# Nanobody recognition of NADH-quinone oxidoreductase subunit C

The target was NADH-quinone oxidoreductase subunit C.

Target sequence: MLNLQPLLDQFQATTSQFRDNVRVVVAADKAHALLTTLKEQHGFDMLVDITAVDYLEYEGATDRFGVVYCVLSTETGERLVVKTHVNEPNPTLPTATNLWRGADWMEREVFDMFGITFAGHPDLRRILMPEEFTSYPLRKDYPLKGRGERHNFPVITRSES

Starting nanobody, numbered sequentially along the chain: QVQLQESGGGLVQPGGSLRLSCAASGTIVKDSLMGWYRQAPGKERELVASIFGDQFISYAESVEGRFTISRDNVKNTLYLQMNSLKPEDTAMYYCRDLFTQSWGQGTQVTVSS

Co-folded model of the target and the binder:
Amino acid sequence: MLNLQPLLDQFQATTSQFRDNVRVVVAADKAHALLTTLKEQHGFDMLVDITAVDYLEYEGATDRFGVVYCVLSTETGERLVVKTHVNEPNPTLPTATNLWRGADWMEREVFDMFGITFAGHPDLRRILMPEEFTSYPLRKDYPLKGRGERHNFPVITRSES
Amino acid sequence: QVQLQESGGGLVQPGGSLRLSCAASGTIVKDSLMGWYRQAPGKERELVASIFGDQFISYAESVEGRFTISRDNVKNTLYLQMNSLKPEDTAMYYCRDLFTQSWGQGTQVTVSS
């Protein structure tokens, strides 16, 4: 069982409660190093998900975006959630594709949905050639269900997990 | 092919300083996530410091305030300035390009009287 306190001390991180999960919250400039340590020294060999939240209209929020990594040790069955925050004008994190291959498509999806970049990601370079992303599937769903007048809505995330 | 060559290790007294260098080829240091790792006898290799761009610099707690990671973009070289060295810093030090997962061969740092 992983004792979190040494990691919290090492990376100046904190915990937060979210229903059934304890989350480690860390500053953006230390997030990749924390993830690296989890994989290399604590056996978190599987990346379950990368998601993001746009806090633009949330009361009390001081950050624009949350980025959430869910990692798992396949040996112990332990699951850990790591959250960091990034802000405009350049919401950027180093890519996690060096740690987990599954980060490739997960980071691309976050980029497509929120415009958060993952520096060093090989596929983001190809996406940034003259083709641009202009819509989100969720935004299209909202206009069709509600009014049918527009295909674009303010960004709304489906989940944080 | 990425090649990383460390230098600058050696024997130093407690409280002393060393500067490690890592000359890189086959990768561009300023465009990659670069790091220094160390491995003390009988221990696992651990991340000591990392740098990506100008805004993503991180240090292990045990070295923060004493070590400084930097790079020279013209020479395509990564550095680790190590000050106030302690016997606990004795280890083989490795340069790594974390995006390509490439390792150097290491340079020994020994801190003893």

Nothing here was measured: all structures and effects on binding are computational predictions.

## CDR3 beside target Asn98

The first variant carried L98M in the binder's CDR3, where the leucine's backbone hydrogen-bonded to target Asn98. The change was predicted to improve binding, and the variant became the incumbent. Methionine kept the same bond, so the contacts did not explain the gain; its flexible, unbranched chain may simply have fitted better.

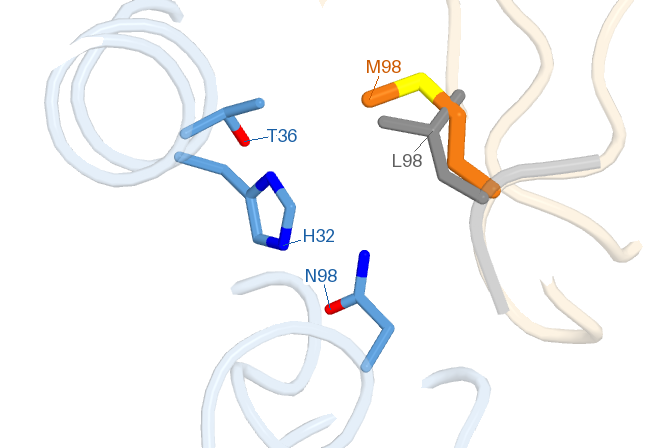
L98M near target His32, Thr36 and Asn98, with the old side chain gray, the new one orange and target residues blue. Dashes in these pictures mark polar contacts in a single prediction; the discussion ignores those that don't recur across predictions.

Next, M98Y replaced that methionine, while I57N replaced a CDR2 isoleucine that grazed target Asp29. The predicted effect was strongly negative. No reliable binding mode emerged, and either the bulky ring or the polar asparagine could have been responsible.

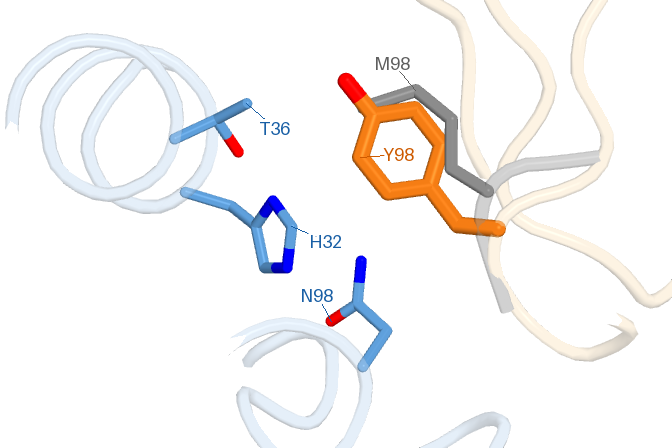
M98Y laid onto the incumbent's pose, near target His32, Thr36 and Asn98.

M98G and F99S altered neighboring CDR3 residues: Met98, with its backbone bond, and Phe99, which lay against target Pro94, Thr95, Asn98, Ala119 and Gly120. A large predicted loss followed, and the binder could not be placed with confidence. Stripping away both side chains probably removed much of the loop's nonpolar contact surface.

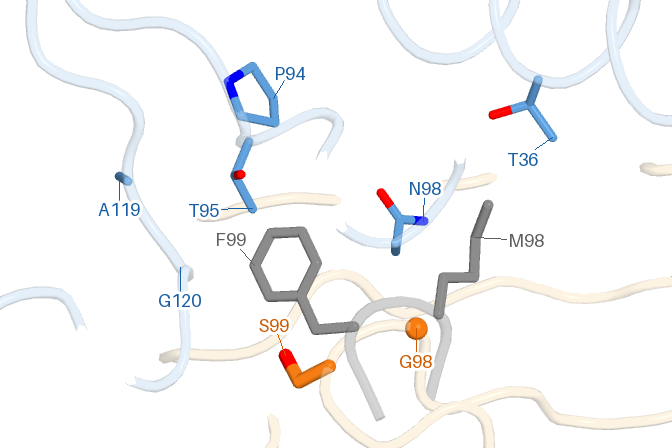
F99S and M98G laid onto the incumbent's pose, near target Pro94, Thr95, Asn98 and Ala119.

## Target Pro94, Ala119 and Glu40

F52L replaced a CDR2 ring resting on target Pro94 and Ala119, and R96T replaced the CDR3 arginine that formed a salt bridge with target Glu40. The pair was computed to be highly unfavorable, leaving the pose uncertain. Threonine could not have supplied arginine's charge or reach, though neither change was tested alone here.

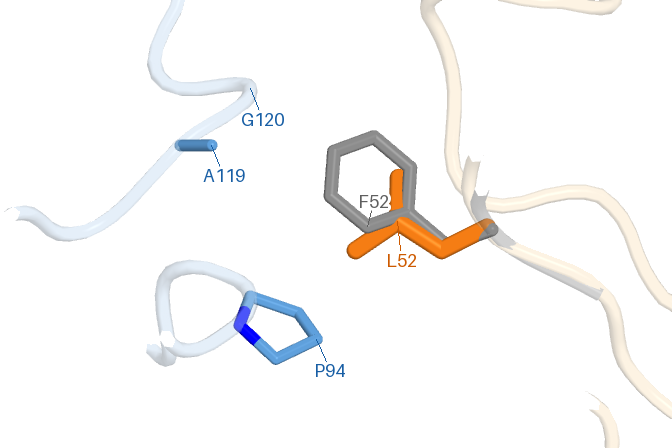
F52L laid onto the incumbent's pose, near target Pro94, Ala119 and Gly120.

M98N and F99D put polar residues in place of the binder's methionine beside target Asn98 and its ring over the Pro94 patch. They were predicted to destabilize the complex severely, and no dependable structure was obtained. Burying aspartate against that uncharged surface would probably have cost hydration with little in return.

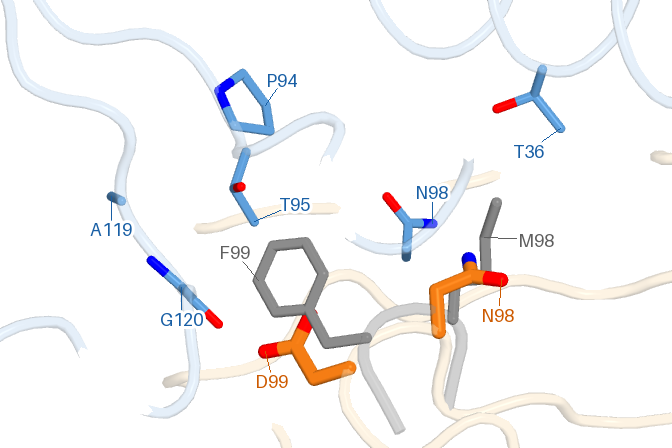
F99D and M98N laid onto the incumbent's pose, near target Pro94, Thr95, Asn98 and Ala119.

Another variant combined F52K, Q55E and M98L. Binder Phe52 had covered target Pro94 and Ala119, Gln55 had brushed Asp29, and Met98 had made the backbone bond to Asn98. The predicted loss was large, with no convincing pose. Lysine may have suited the nonpolar patch poorly, and glutamate may have repelled Asp29; the methionine's earlier benefit was also given up.

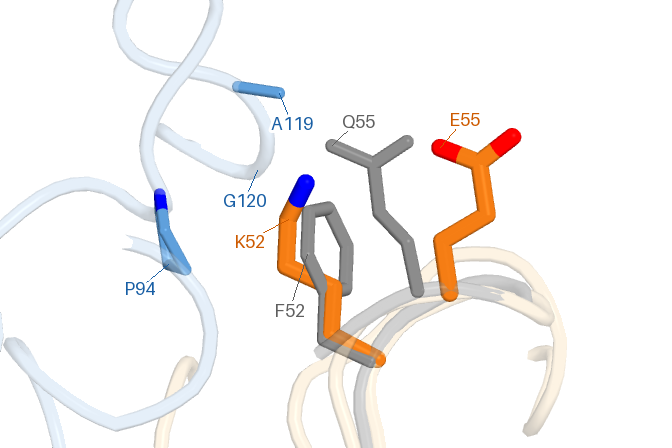
F52K and Q55E laid onto the incumbent's pose, near target Pro94, Ala119 and Gly120.

## Binder position 58 and the CDR3 contacts

F52L returned, again replacing the ring on target Pro94 and Ala119, this time with S58Y. The CDR2 serine had only skimmed target Phe11, Asp29, Lys30 and Ala33. This combination gave a predicted gain and became the incumbent. Tyr58 lay against target Phe11 and Ala33, while Leu52 kept Pro94 and binder Phe56 lost target Ala28. The new aromatic contact may have offset those lost, although credit could not be divided. Leucine's acceptance here also suggested that R96T had caused the earlier pair's trouble.

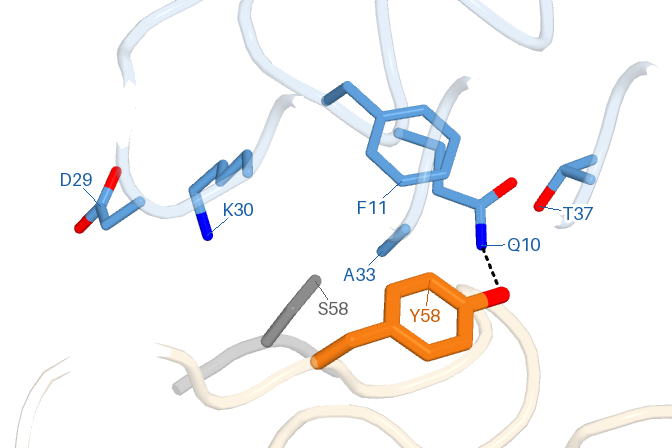
S58Y among target Gln10, Phe11, Asp29, Lys30 and Ala33.

Y58W, M98T and F99H came next. Binder Tyr58 had met target Phe11 and Ala33, Met98 had lightly touched Thr36 and Asn98, and Phe99 had rested on Thr95, Asn98 and Gly120. The trio was predicted to impair binding greatly, and its placement was unresolved. An oversized tryptophan or the more polar CDR3 pair could have been the cause.

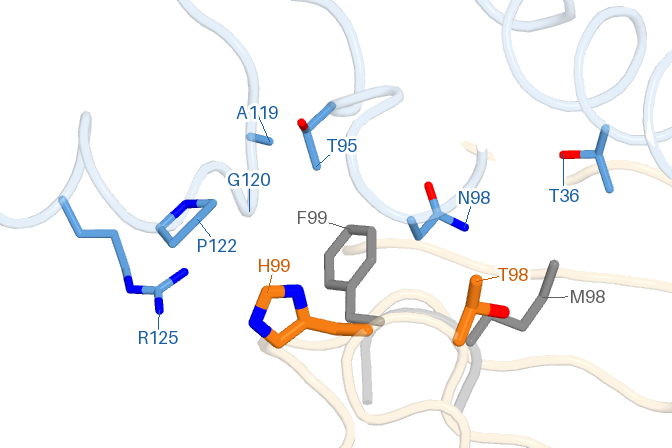
F99H and M98T laid onto the incumbent's pose, near target Thr36, Thr95, Asn98 and Gly120.

Q55G and M98L changed two residues with marginal contacts, the glutamine to target Thr92 and the methionine to Thr36 and Asn98. The computed effect on binding was sharply negative, and no pose could be trusted. Such faint contacts did not explain this, though glycine may have loosened CDR2.

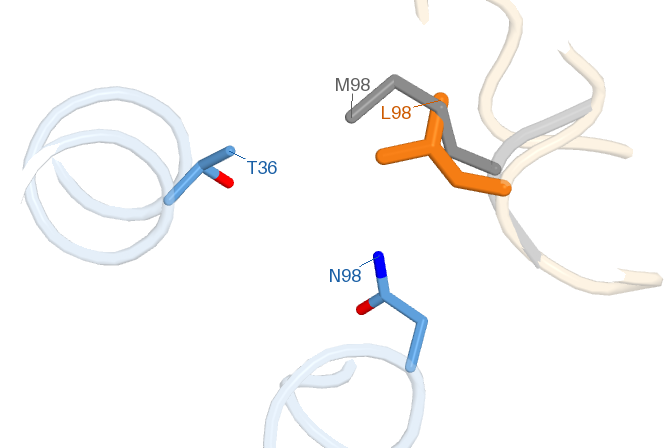
M98L laid onto the incumbent's pose, near target Thr36 and Asn98.

Y58G removed the ring against target Phe11 and Ala33, and F99K replaced the one against Thr95, Asn98 and Gly120. The result was a large predicted loss, without a credible binding mode. Giving up both aromatic surfaces while bringing a charge to an uncharged patch was the likely reason.

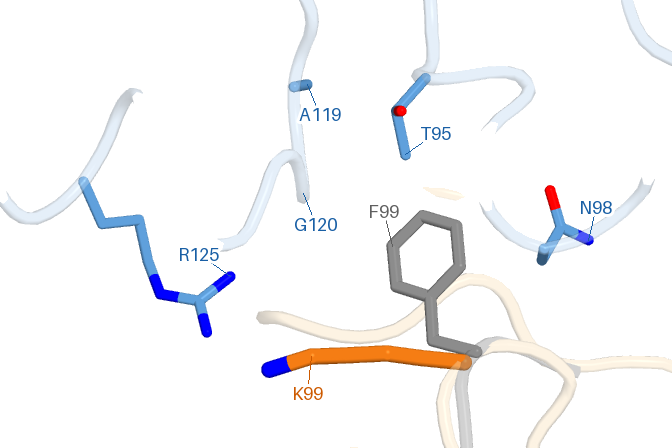
F99K laid onto the incumbent's pose, near target Thr95, Asn98, Gly120 and Arg125.

Y58S exchanged the tyrosine on target Phe11 and Ala33 for the original serine, while Q101L replaced a CDR3 glutamine hydrogen-bonded to the backbone of target Asn98. Together they were predicted to stabilize the complex, and both were carried forward. The pose shifted: Leu101 met target Leu99, and Ser58 now hydrogen-bonded to target Asp29 and Lys30. Binder Leu33, Met98 and Phe99 gained contacts with target Pro94, Ala33 and His32, respectively. These additions apparently outweighed the losses, which included binder Tyr37's hydrogen bond to target Glu40 and Phe99's packing against Asn98.

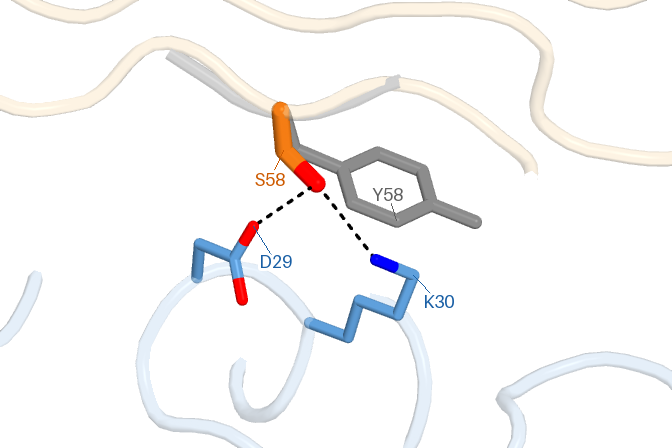
Y58S near target Asp29 and Lys30, with the old binder laid onto the new pose.

L101Q alone then replaced the binder leucine touching target Leu99. The reversion was computed to be strongly unfavorable. The pose moved again, restoring the bonds from Gln101 to target Asn98 and from Tyr37 to Glu40, but parting Leu33 from Pro94 and Ser58 from Asp29. This isolated the value of Leu101, whose hydrophobic contact seemed to support a better fit across the interface.

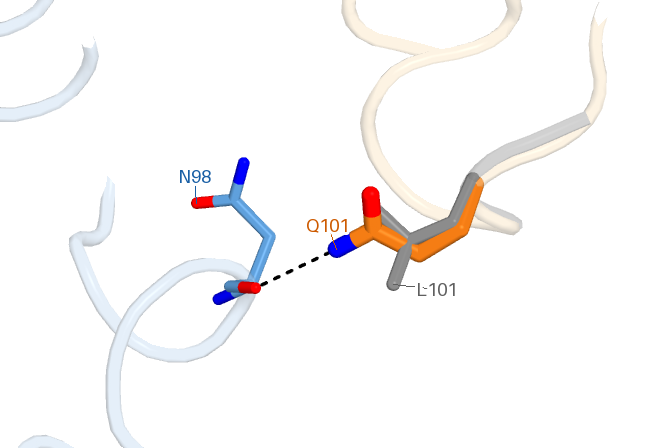
L101Q near target Asn98, with the old binder laid onto the new pose.

## The surface around target His32 and Pro94

The next variant joined K30S, Q55V and F99Y. The binder's CDR1 lysine had no persistent target contact, and Gln55 grazed target Thr92. Phe99 lay against target His32, Pro94 and Thr95, with a backbone bond to Asn98. The predicted effect was positive, making this the incumbent. Tyr99 kept those contacts, packed against Asn98 and added hydrogen bonds to the backbone of target Thr95 and Ala119. Val55 took over Thr92 from binder Phe56, while Ser30 stayed out of steady contact. The tyrosine hydroxyl was a plausible source of the gain, but was not tested separately.

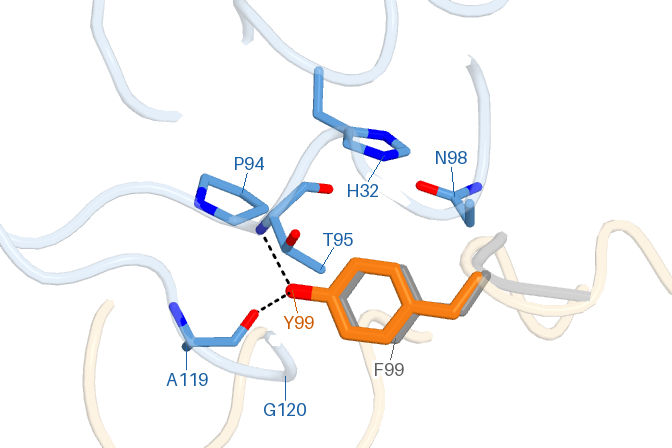
F99Y among target His32, Pro94, Thr95, Asn98 and Ala119.

L33F enlarged the CDR1 residue touching target His32 and Pro94, and Y99W enlarged the ring bonded to the Thr95 and Ala119 backbone. The variant was predicted to impair binding. Phe33 kept leucine's partners, and Trp99 spread onto target Ala119 and Gly120 but lacked tyrosine's hydrogen bonds to Thr95 and Ala119. Binder Phe56 reached target Thr92 and Leu93 as Val55 lost Thr92. Broader packing apparently did not repay the missing polar contacts.

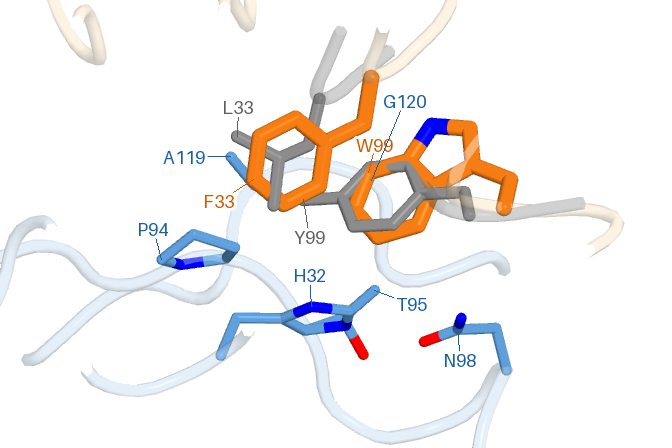
Y99W and L33F among target His32, Pro94, Thr95, Ala119 and Gly120.

L33S and Y99F trimmed the same residues, the leucine over target His32 and Pro94 and the hydrogen-bonding tyrosine. Here the predicted loss was large. Ser33 made no lasting contact, and Phe99 kept its backbone bond to target Asn98 but left His32 and Pro94 and lacked the hydroxyl's bonds. In CDR2, Ser58 lost its bond to target Asp29, Tyr59 its backbone bond to Lys30, and Val55 its contact with Thr92. Uncovering His32 and Pro94 may have unsettled the wider interface.

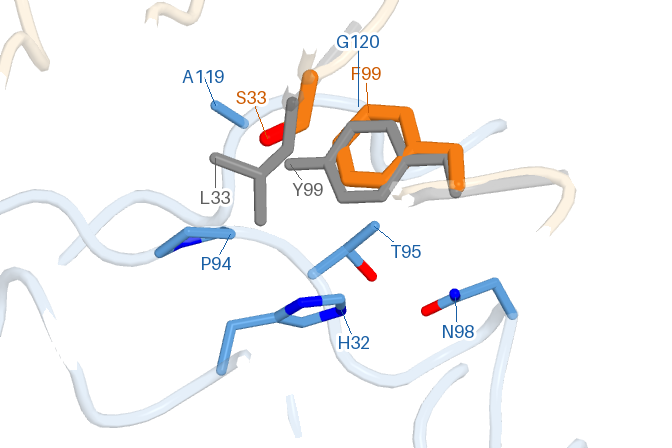
Y99F and L33S near target His32, Pro94, Thr95, Ala119 and Gly120.

L52I swapped the binder leucine on target Pro94 and Ala119 for its isomer. This was predicted to destabilize the complex markedly. In a shifted pose, Ile52 retained only Ala119, and binder Leu33 also lost Pro94. Ser58 traded its previous bonds to target Asp29 and Lys30 for one to the Asp29 backbone. Since leucine and phenylalanine had both reached Pro94, branching nearer the backbone probably gave isoleucine the wrong shape.

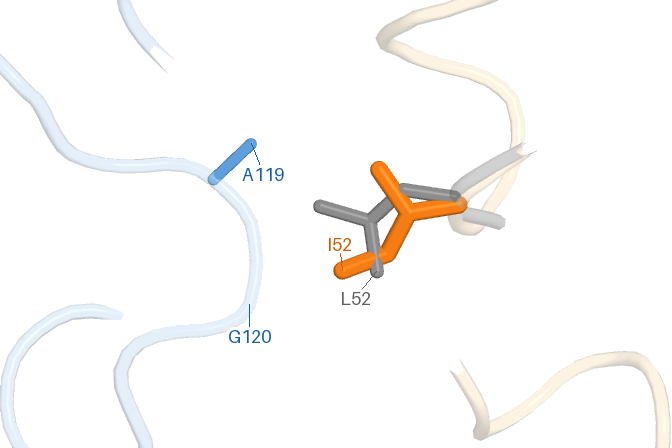
L52I near target Ala119 and Gly120, with the old binder laid onto the new pose.

## The interface as a whole

The best design carried K30S, F52L, Q55V, L98M, F99Y and Q101L. Its interface was modelled with confidence, and its predicted gain over the starting nanobody was large.

Final sequence: QVQLQESGGGLVQPGGSLRLSCAASGTIVSDSLMGWYRQAPGKERELVASILGDVFISYAESVEGRFTISRDNVKNTLYLQMNSLKPEDTAMYYCRDMYTLSWGQGTQVTVSS

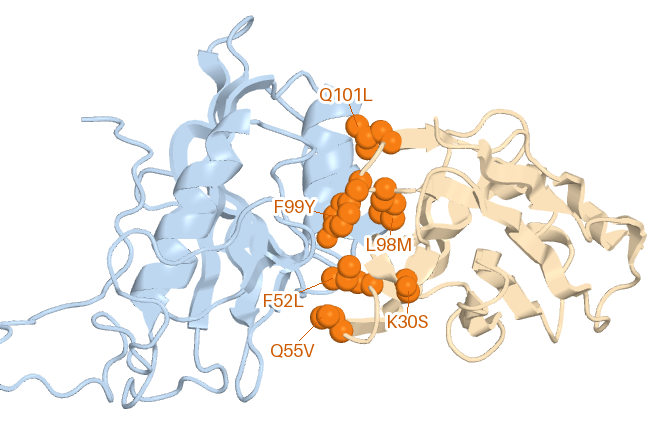
The final complex, with the target pale blue, the binder pale orange and side chains that differ from the start as orange spheres.

The predictions favored nonpolar cover for target Pro94 and its neighbors, supplied by binder Leu33, Leu52 and Phe56, with Val55 against Thr92. Binder position 99 did best with tyrosine, which combined ring packing with hydrogen bonds to the target backbone. Single changes supported flexible methionine at binder position 98 and hydrophobic leucine at 101, facing target Leu99. Polar anchors completed the site: positively charged Arg96 paired with target Glu40, and a small serine at 58 bonded to target Asp29 and Lys30 once Leu101 was present.

The clearest choices to avoid were isoleucine at 52 and a return to glutamine at 101. On evidence from combined changes only, the predictions also disfavored small, polar or charged replacements for the ring at 99, serine at 33, enlarging 33 and 99 together, lysine at 52 and loss of the arginine at 96.